# Fitting a minibinder to a helical face of RecX

The surface covered by this binder was a small patch on the regulatory protein RecX from Cyanobacteriota. It consisted mainly of one helical face and neighboring loops, with tyrosines and small hydrophobic groups set among charged side chains.

The target sequence was: MTCSDYFYRLLARRDYSAYELSQKAKEKGFEPNEIAEALEELQSQDYQSDTRFVESMITSYQGKYGKAVIKRKCREKGISADVFEQIWESQTEGEETGELDALKAKVMRKYKIDNFQIRDPKIKAKIWSYLQYRGFNPSEILSQWQQEEDEAVE

The 77-residue starting minibinder was: SKEKEKIKRKLRKLFKKFGIEVSEKEIEKISDFLISKGMKFYFKDNLMNAEDIDDIGISDPDKKRRLKIALKAVRSQ

The binder laid its fourth helix across the target's Tyr8, Leu11, Ala12 and Tyr47, while its first helix reached the target's Ala12 and Arg13. Every structure and outcome here was computed, and none was checked by experiment. In each round, a script made substitutions in the current lead, initially the starting binder, and they were kept only if the variant ranked higher.

## 1. Phe18→Tyr/Arg65→Lys/Lys72→Arg

The binder's Phe18 rested on the target's Ala12, Arg65 on its Tyr47 and Arg52, and Lys72 on its Tyr8 and Tyr47. With these substitutions, the binder was predicted to grip worse.

Tyr18 added contact with the target's Arg13, Lys65 formed a salt bridge to its Asp46, and Arg72 hydrogen-bonded to its Tyr8. However, Arg72 left target Tyr47, and binder Arg66 lost its hydrogen bond to the target's Ala12 backbone. The new polar contacts apparently did not compensate.

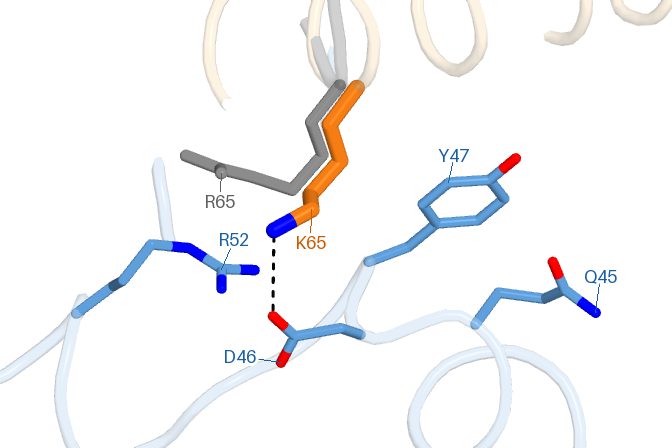
Arg65→Lys is shown near target Gln45, Asp46, Tyr47 and Arg52, with the old side chain gray, the new one orange and target residues blue. These views use one predicted model apiece and draw its polar contacts as dashes; the text goes by what most predictions agree on, which may be fewer bonds.

## 2. Lys17→Gln/Arg65→Asn/Lys72→Arg

The binder's Lys17 made a backbone hydrogen bond with target Arg13, while Arg65 and Lys72 both touched target Tyr47. Against the current lead, this variant was probably a far weaker binder. It found no reliable placement, leaving the cause unresolved.

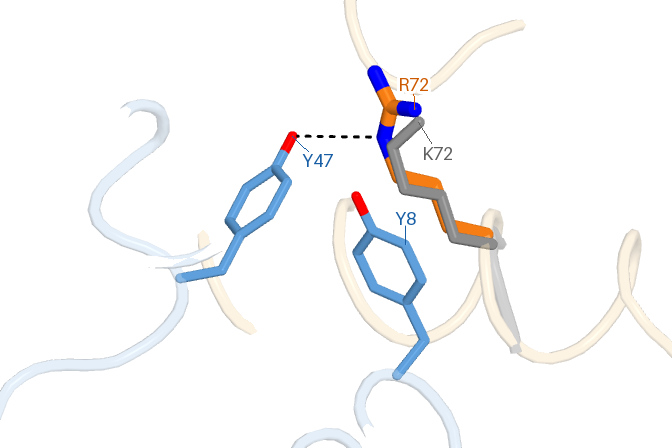
Lys72→Arg is shown with target Tyr8 and Tyr47.

## 3. Gly57→Lys/Ala73→Met

The binder's Gly57 lay in a loop without lasting target contact, and Ala73 sat against target Tyr8 and Arg9. Predicted affinity fell sharply, and the docking became uncertain. Methionine may have fitted poorly, or the loop may have needed glycine's flexibility.

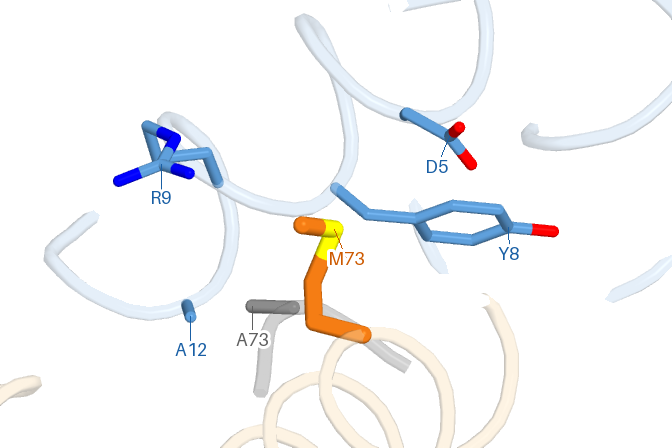
Ala73→Met is shown with target Asp5, Tyr8, Arg9 and Ala12.

## 4. Phe18→His/Lys68→Tyr

The binder's Phe18 covered target Ala12, and Lys68 leaned on target Tyr47. The prediction flagged a possible affinity loss.

His18 kept its contact, but Tyr68 only grazed Tyr47. Binder Arg66 lost its bond to target Ala12, and binder Lys72 and Ala73 each lost a tyrosine contact, suggesting a looser fourth helix.

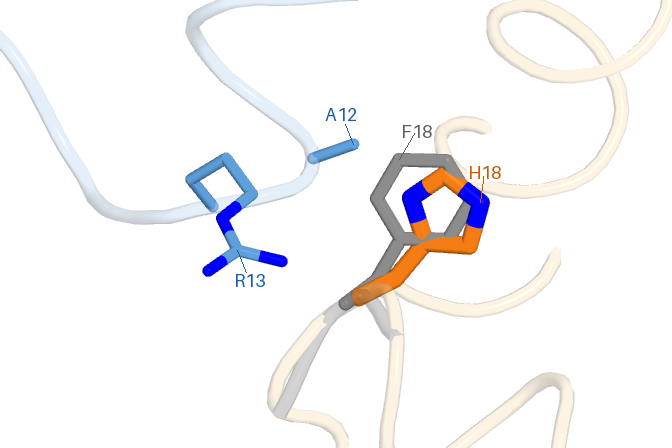
Phe18→His is shown with target Ala12 and Arg13.

## 5. Phe18→Leu/Lys72→Ala

Phe18 met the target's Ala12, and Lys72 spanned its Tyr8 and Tyr47. Introduced together, these substitutions were a predicted setback for binding.

Leu18 merely brushed target Ala12 and Arg13, while Ala72 reached only Tyr8. Both smaller side chains plausibly left useful surface uncovered.

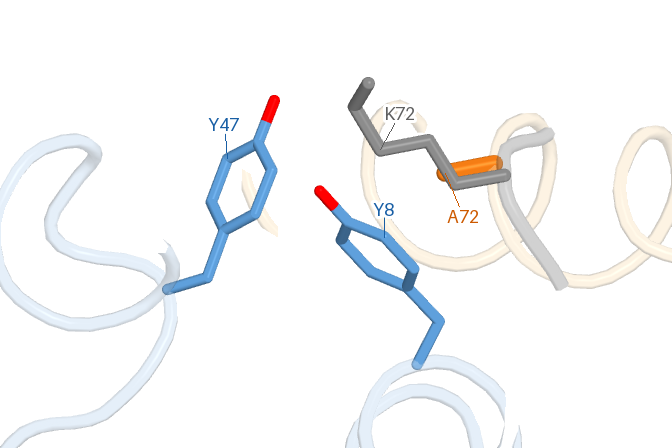
Lys72→Ala is shown with target Tyr8 and Tyr47.

## 6. Lys17→Pro/Ala70→Lys/Gln77→Leu

Lys17 had its backbone bond with target Arg13, while Ala70 and Gln77 skimmed target Ala12 and Arg9, respectively. The modelled interface was likely about as good as the current lead's, which stayed in place.

Pro17 lost contact and Leu77 remained marginal. Binder Lys70 and Ile20 now pressed on target Ala12, perhaps offsetting the contacts that binder Phe18 and Arg66 lost there. Binder Lys72 also left target Tyr47, so none of these contacts seemed indispensable alone.

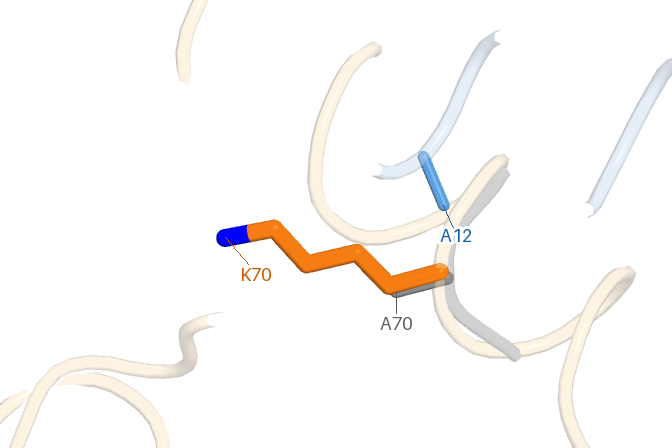
Ala70→Lys is shown with target Ala12.

## 7. Phe18→Trp/Ile69→Phe/Ser76→Gly

The binder's Ile69 nestled centrally among target Tyr8, Leu11, Ala12 and Tyr47, with Phe18 on target Ala12 and Ser76 on target Asp5. This binder was expected to hold RecX less tightly.

Phe69 kept the same neighbors and Trp18 added target Arg9, but Gly76 scarcely reached Asp5. Binder Arg65 and Lys68 left Tyr47, and binder Asp62 neared the similarly charged target Asp15. The larger rings may have shifted the helix.

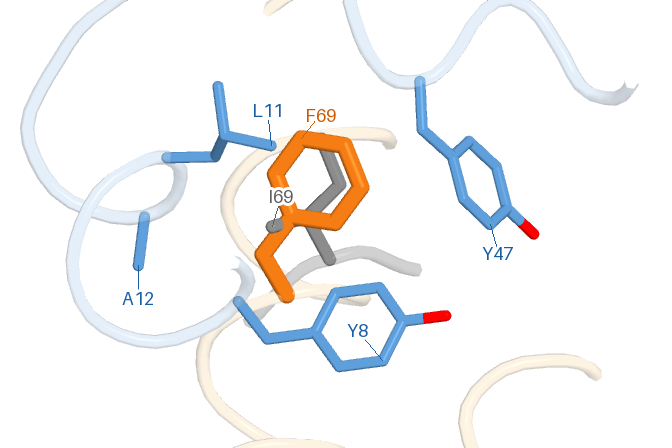
Ile69→Phe is shown with target Tyr8, Leu11, Ala12 and Tyr47.

## 8. Phe18→Ser/Ile69→Arg

The binder's Phe18 and Ile69 both supplied hydrophobic contact with target Ala12. The variant was probably a much weaker binder than the current lead, and no dependable complex emerged. Burying a charge in the hydrophobic center would be costly, although losing the phenyl ring could also have contributed.

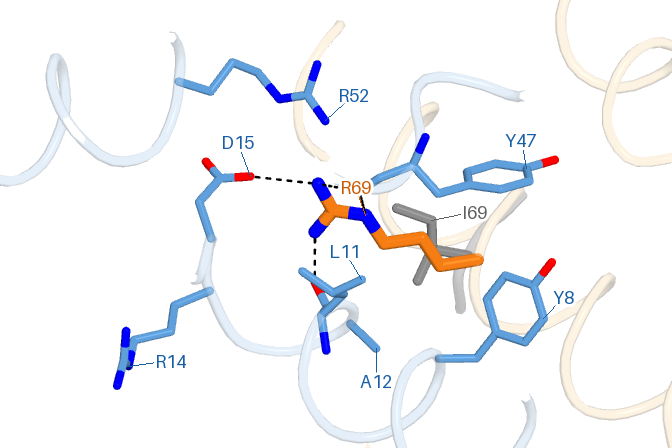
Ile69→Arg is shown with target Tyr8, Leu11, Ala12, Arg14, Asp15, Tyr47 and Arg52.

## 9. Lys6→Glu/Val22→Asn/Lys68→Glu

Of these binder residues, only Lys68 consistently touched RecX, at Tyr47. Predicted affinity stayed about the same, and the lead was retained.

Glu68 still lay against Tyr47 and added a hydrogen bond to it, while Glu6 and Asn22 made no lasting contact. Position 68 thus seemed to accept either charge on a flexible side chain.

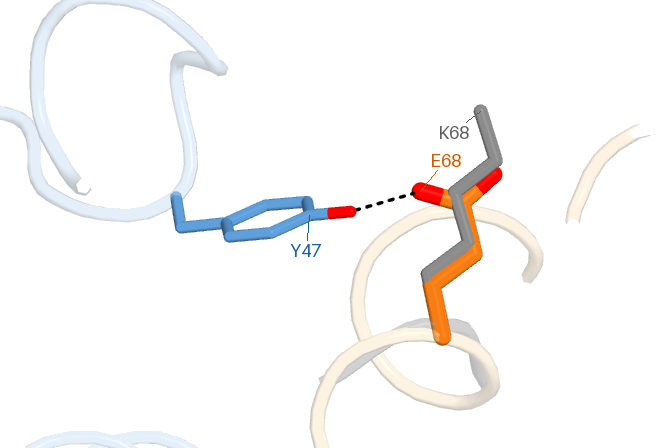
Lys68→Glu is shown with target Tyr47.

## 10. Glu26→Asp/Ala73→Tyr

Glu26, in the binder's second helix, had no regular target partner, while Ala73 touched target Tyr8 and Arg9. The prediction flagged a possible affinity gain, and this variant became the current lead.

Asp26 stayed off the interface, but Tyr73 stretched across target Asp5, Tyr8 and Arg9. Binder Arg65 gained a salt bridge to target Asp15, Ser76 now hydrogen-bonded to target Asp5, and Phe18 reached target Arg9. A broad ring with a polar tip plausibly suited this partly charged surface, though its effect was not isolated.

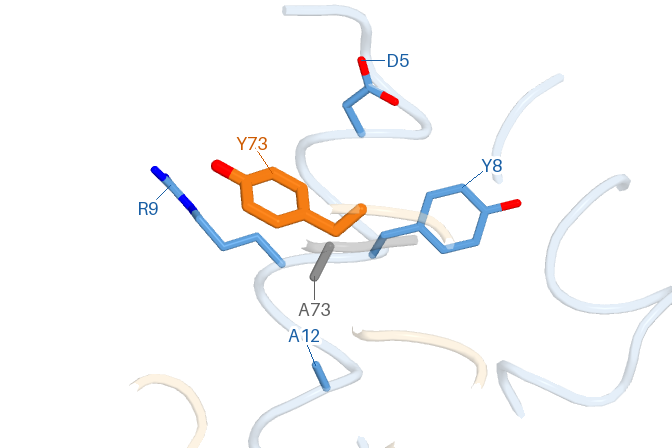
Ala73→Tyr is shown with target Asp5, Tyr8, Arg9 and Ala12.

## 11. Arg65→His/Gln77→Gly

Arg65 paired with the target's Asp15 and lay against its Tyr47 and Arg52, while Gln77 grazed its Asp5. The substitutions were a large predicted setback.

His65 retained only Tyr47, and Gly77 lost contact. Binder Arg66 traded its bonds to the target's Ala12 and Arg13 backbone for one to Leu11 and a salt bridge to Asp15, while binder Lys68 left Tyr47. Histidine probably lacked the reach and charge to hold the earlier arrangement.

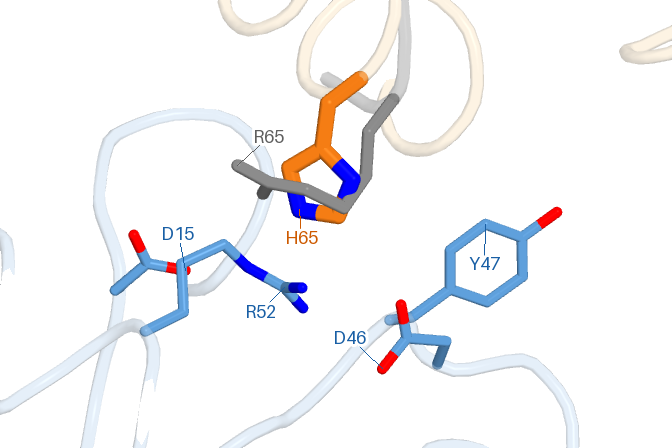
Arg65→His is shown with target Asp15, Asp46, Tyr47 and Arg52.

## 12. Arg65→Trp/Tyr73→Gln

Arg65 bridged to target Asp15, and Tyr73 covered target Asp5, Tyr8 and Arg9. The modelled interface was likely far worse than the current lead's, with no trustworthy binding position. Removing both the positive charge and the tyrosine ring may have loosened two anchors at once.

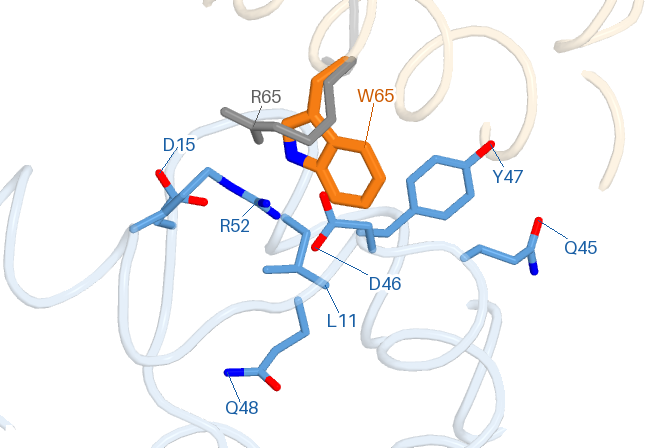
Arg65→Trp is shown laid onto the earlier design's pose, near target Leu11, Asp15, Tyr47 and Arg52.

## 13. Arg65→Tyr/Lys72→Thr/Tyr73→Lys

Arg65 held target Asp15, while Lys72 and Tyr73 shared target Tyr8. With these substitutions, the predicted grip was much worse, and the binder could not be placed reliably. The missing salt bridge, the shorter threonine or a lysine facing target Arg9 could each have mattered.

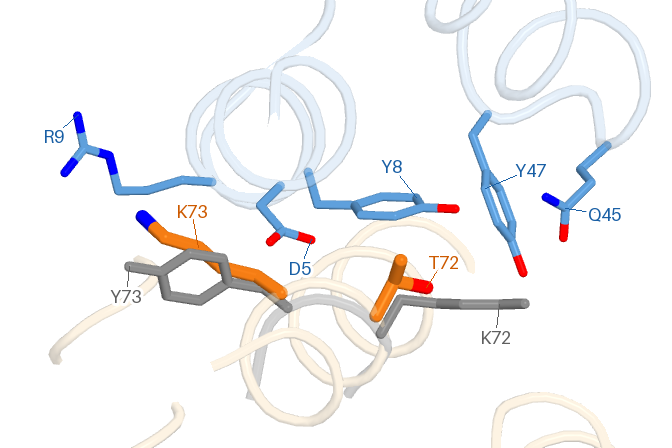
Tyr73→Lys and Lys72→Thr are shown laid onto the earlier design's pose, near target Asp5, Tyr8, Arg9 and Tyr47.

## 14. Phe18→Ala/Ala70→Leu/Tyr73→Ser

Phe18 touched target Arg9 and Ala12, Ala70 skimmed Ala12, and Tyr73 spanned target Asp5, Tyr8 and Arg9. Compared with the current lead, this was probably the weaker binder.

Ala18 and Leu70 made only glancing contact with Ala12. Ser73 missed Asp5, binder Ser76 lost its hydrogen bond there, and binder Arg66 stopped resting on target Arg13. Removing two rings likely thinned the packing.

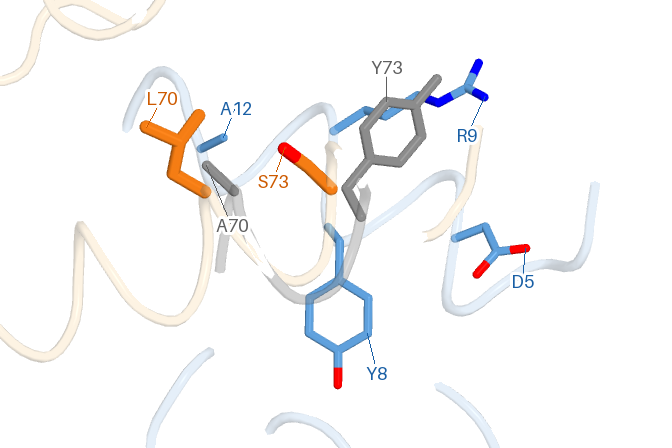
Tyr73→Ser and Ala70→Leu are shown with target Asp5, Tyr8, Arg9 and Ala12.

## 15. Arg66→Lys/Ala70→Leu/Tyr73→Met

Arg66 hydrogen-bonded to the backbone of target Ala12 and Arg13, Ala70 brushed Ala12, and Tyr73 reached from target Asp5 to Arg9. Predicted affinity dropped steeply.

Lys66 and Leu70 had no persistent contacts, and Met73 missed Asp5. Binder Phe18 disengaged, and Ser76 lost its hydrogen bond. Lysine kept the charge, but perhaps could not replace arginine's branched set of hydrogen-bond donors.

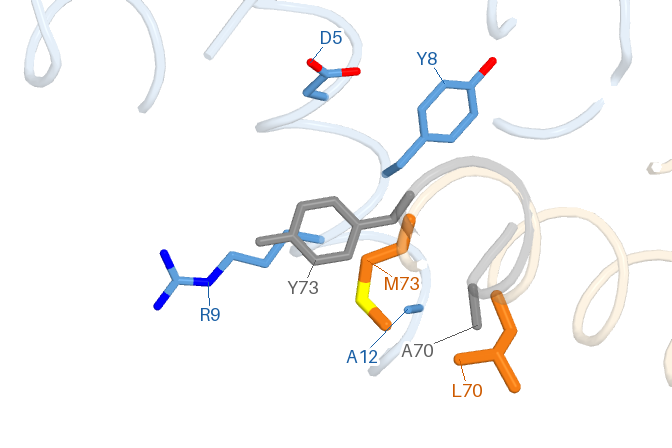
Tyr73→Met and Ala70→Leu are shown with target Asp5, Tyr8, Arg9 and Ala12.

## 16. Lys17→Gln/Arg66→Trp/Ser76→Lys

All three binder residues made hydrogen bonds: Lys17 with target Arg13, Arg66 with target Ala12 and Arg13, and Ser76 with target Asp5. The prediction flagged a possible large affinity loss, without a convincing complex. Tryptophan was unlikely to reproduce arginine's bonds, but the other substitutions could have contributed.

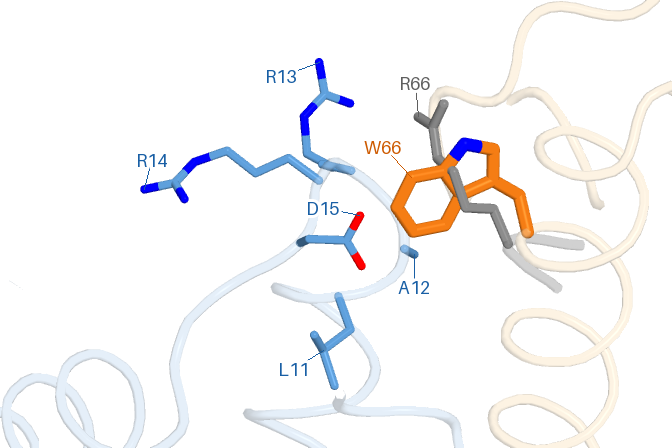
Arg66→Trp is shown with target Leu11, Ala12, Arg13, Arg14 and Asp15.

## 17. Arg65→Lys/Arg66→Met/Lys72→Gly

Arg65 engaged target Asp15, Arg66 the target's backbone, and Lys72 its two tyrosines. Together, the substitutions were a severe predicted setback, and the binder's position became uncertain. Methionine could not donate side-chain hydrogen bonds, and glycine may have destabilized the helix.

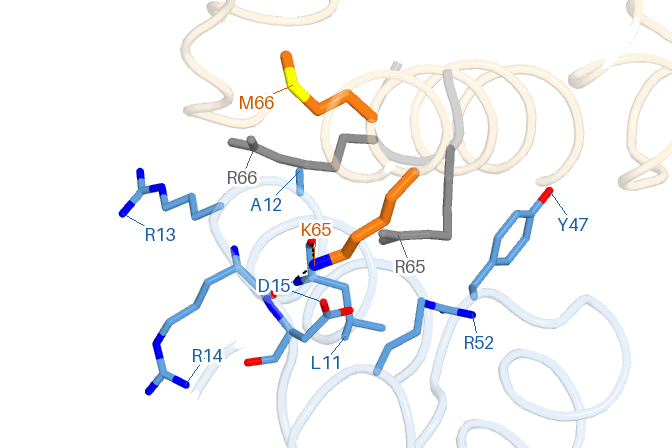
Arg65→Lys and Arg66→Met are shown near target Ala12, Arg13, Asp15, Tyr47 and Arg52.

## 18. Phe41→Ile/Met48→Leu/Pro61→Glu

Phe41 and Met48 lay in binder loops, and Pro61 in the fourth helix, all without sustained target contact. The modelled interface was likely better than the current lead's, and all three substitutions were kept.

None of the new residues engaged RecX, and binder Phe18 lost contact with target Arg9. The contacts did not explain the gain, which may have come through the binder's own fold.

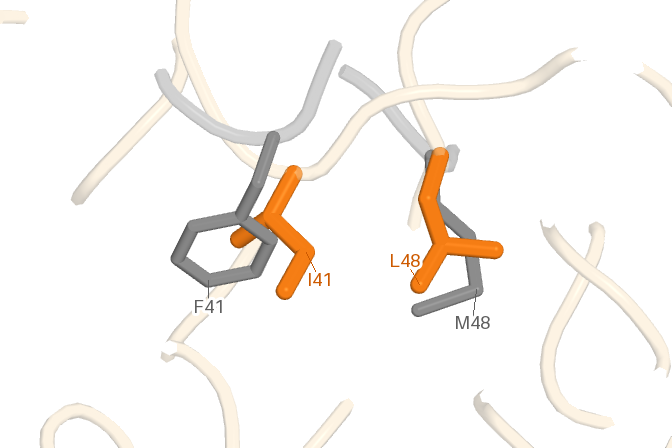
Phe41→Ile and Met48→Leu are shown, with no target residue close enough to be drawn.

## What this surface wanted

The best design carried Glu26→Asp/Phe41→Ile/Met48→Leu/Pro61→Glu/Ala73→Tyr. It ranked far above the start, with a confidently predicted interface.

Its sequence was: SKEKEKIKRKLRKLFKKFGIEVSEKDIEKISDFLISKGMKIYFKDNLLNAEDIDDIGISDEDKKRRLKIALKYVRSQ

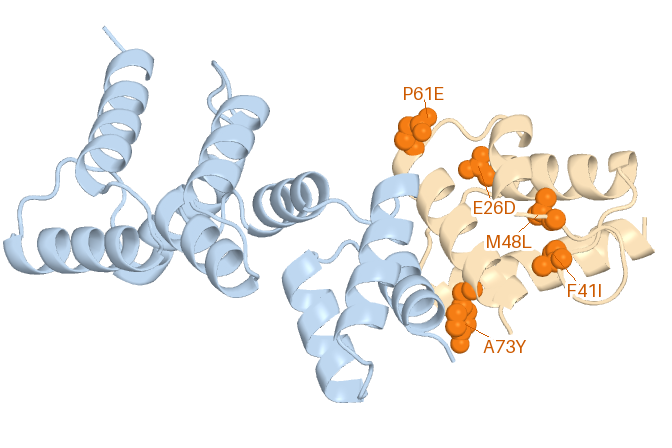
The final complex is shown with the target pale blue, the binder pale orange and side chains differing from the start as orange spheres.

Because substitutions always came in groups, each positional preference remained an inference. The predictions favored a fourth helix centered on hydrophobic Ile69, among target Tyr8, Leu11, Ala12 and Tyr47. Toward one end, they favored Tyr73 across target Asp5, Tyr8 and Arg9, with small, polar Ser76 bonding to Asp5. Toward the other, they favored two arginines: Arg65 for target Asp15 and Tyr47, despite the like charge of nearby target Arg52, and Arg66 for the target's Ala12 and Arg13 backbone.

Around this core, the models preferred Phe18 on target Ala12 and the long side chain of Lys72 across both target tyrosines, while position 68 tolerated lysine or glutamate. They argued against putting charge or extra bulk at binder position 69, shrinking Phe18 or Tyr73, and replacing either arginine, even with lysine.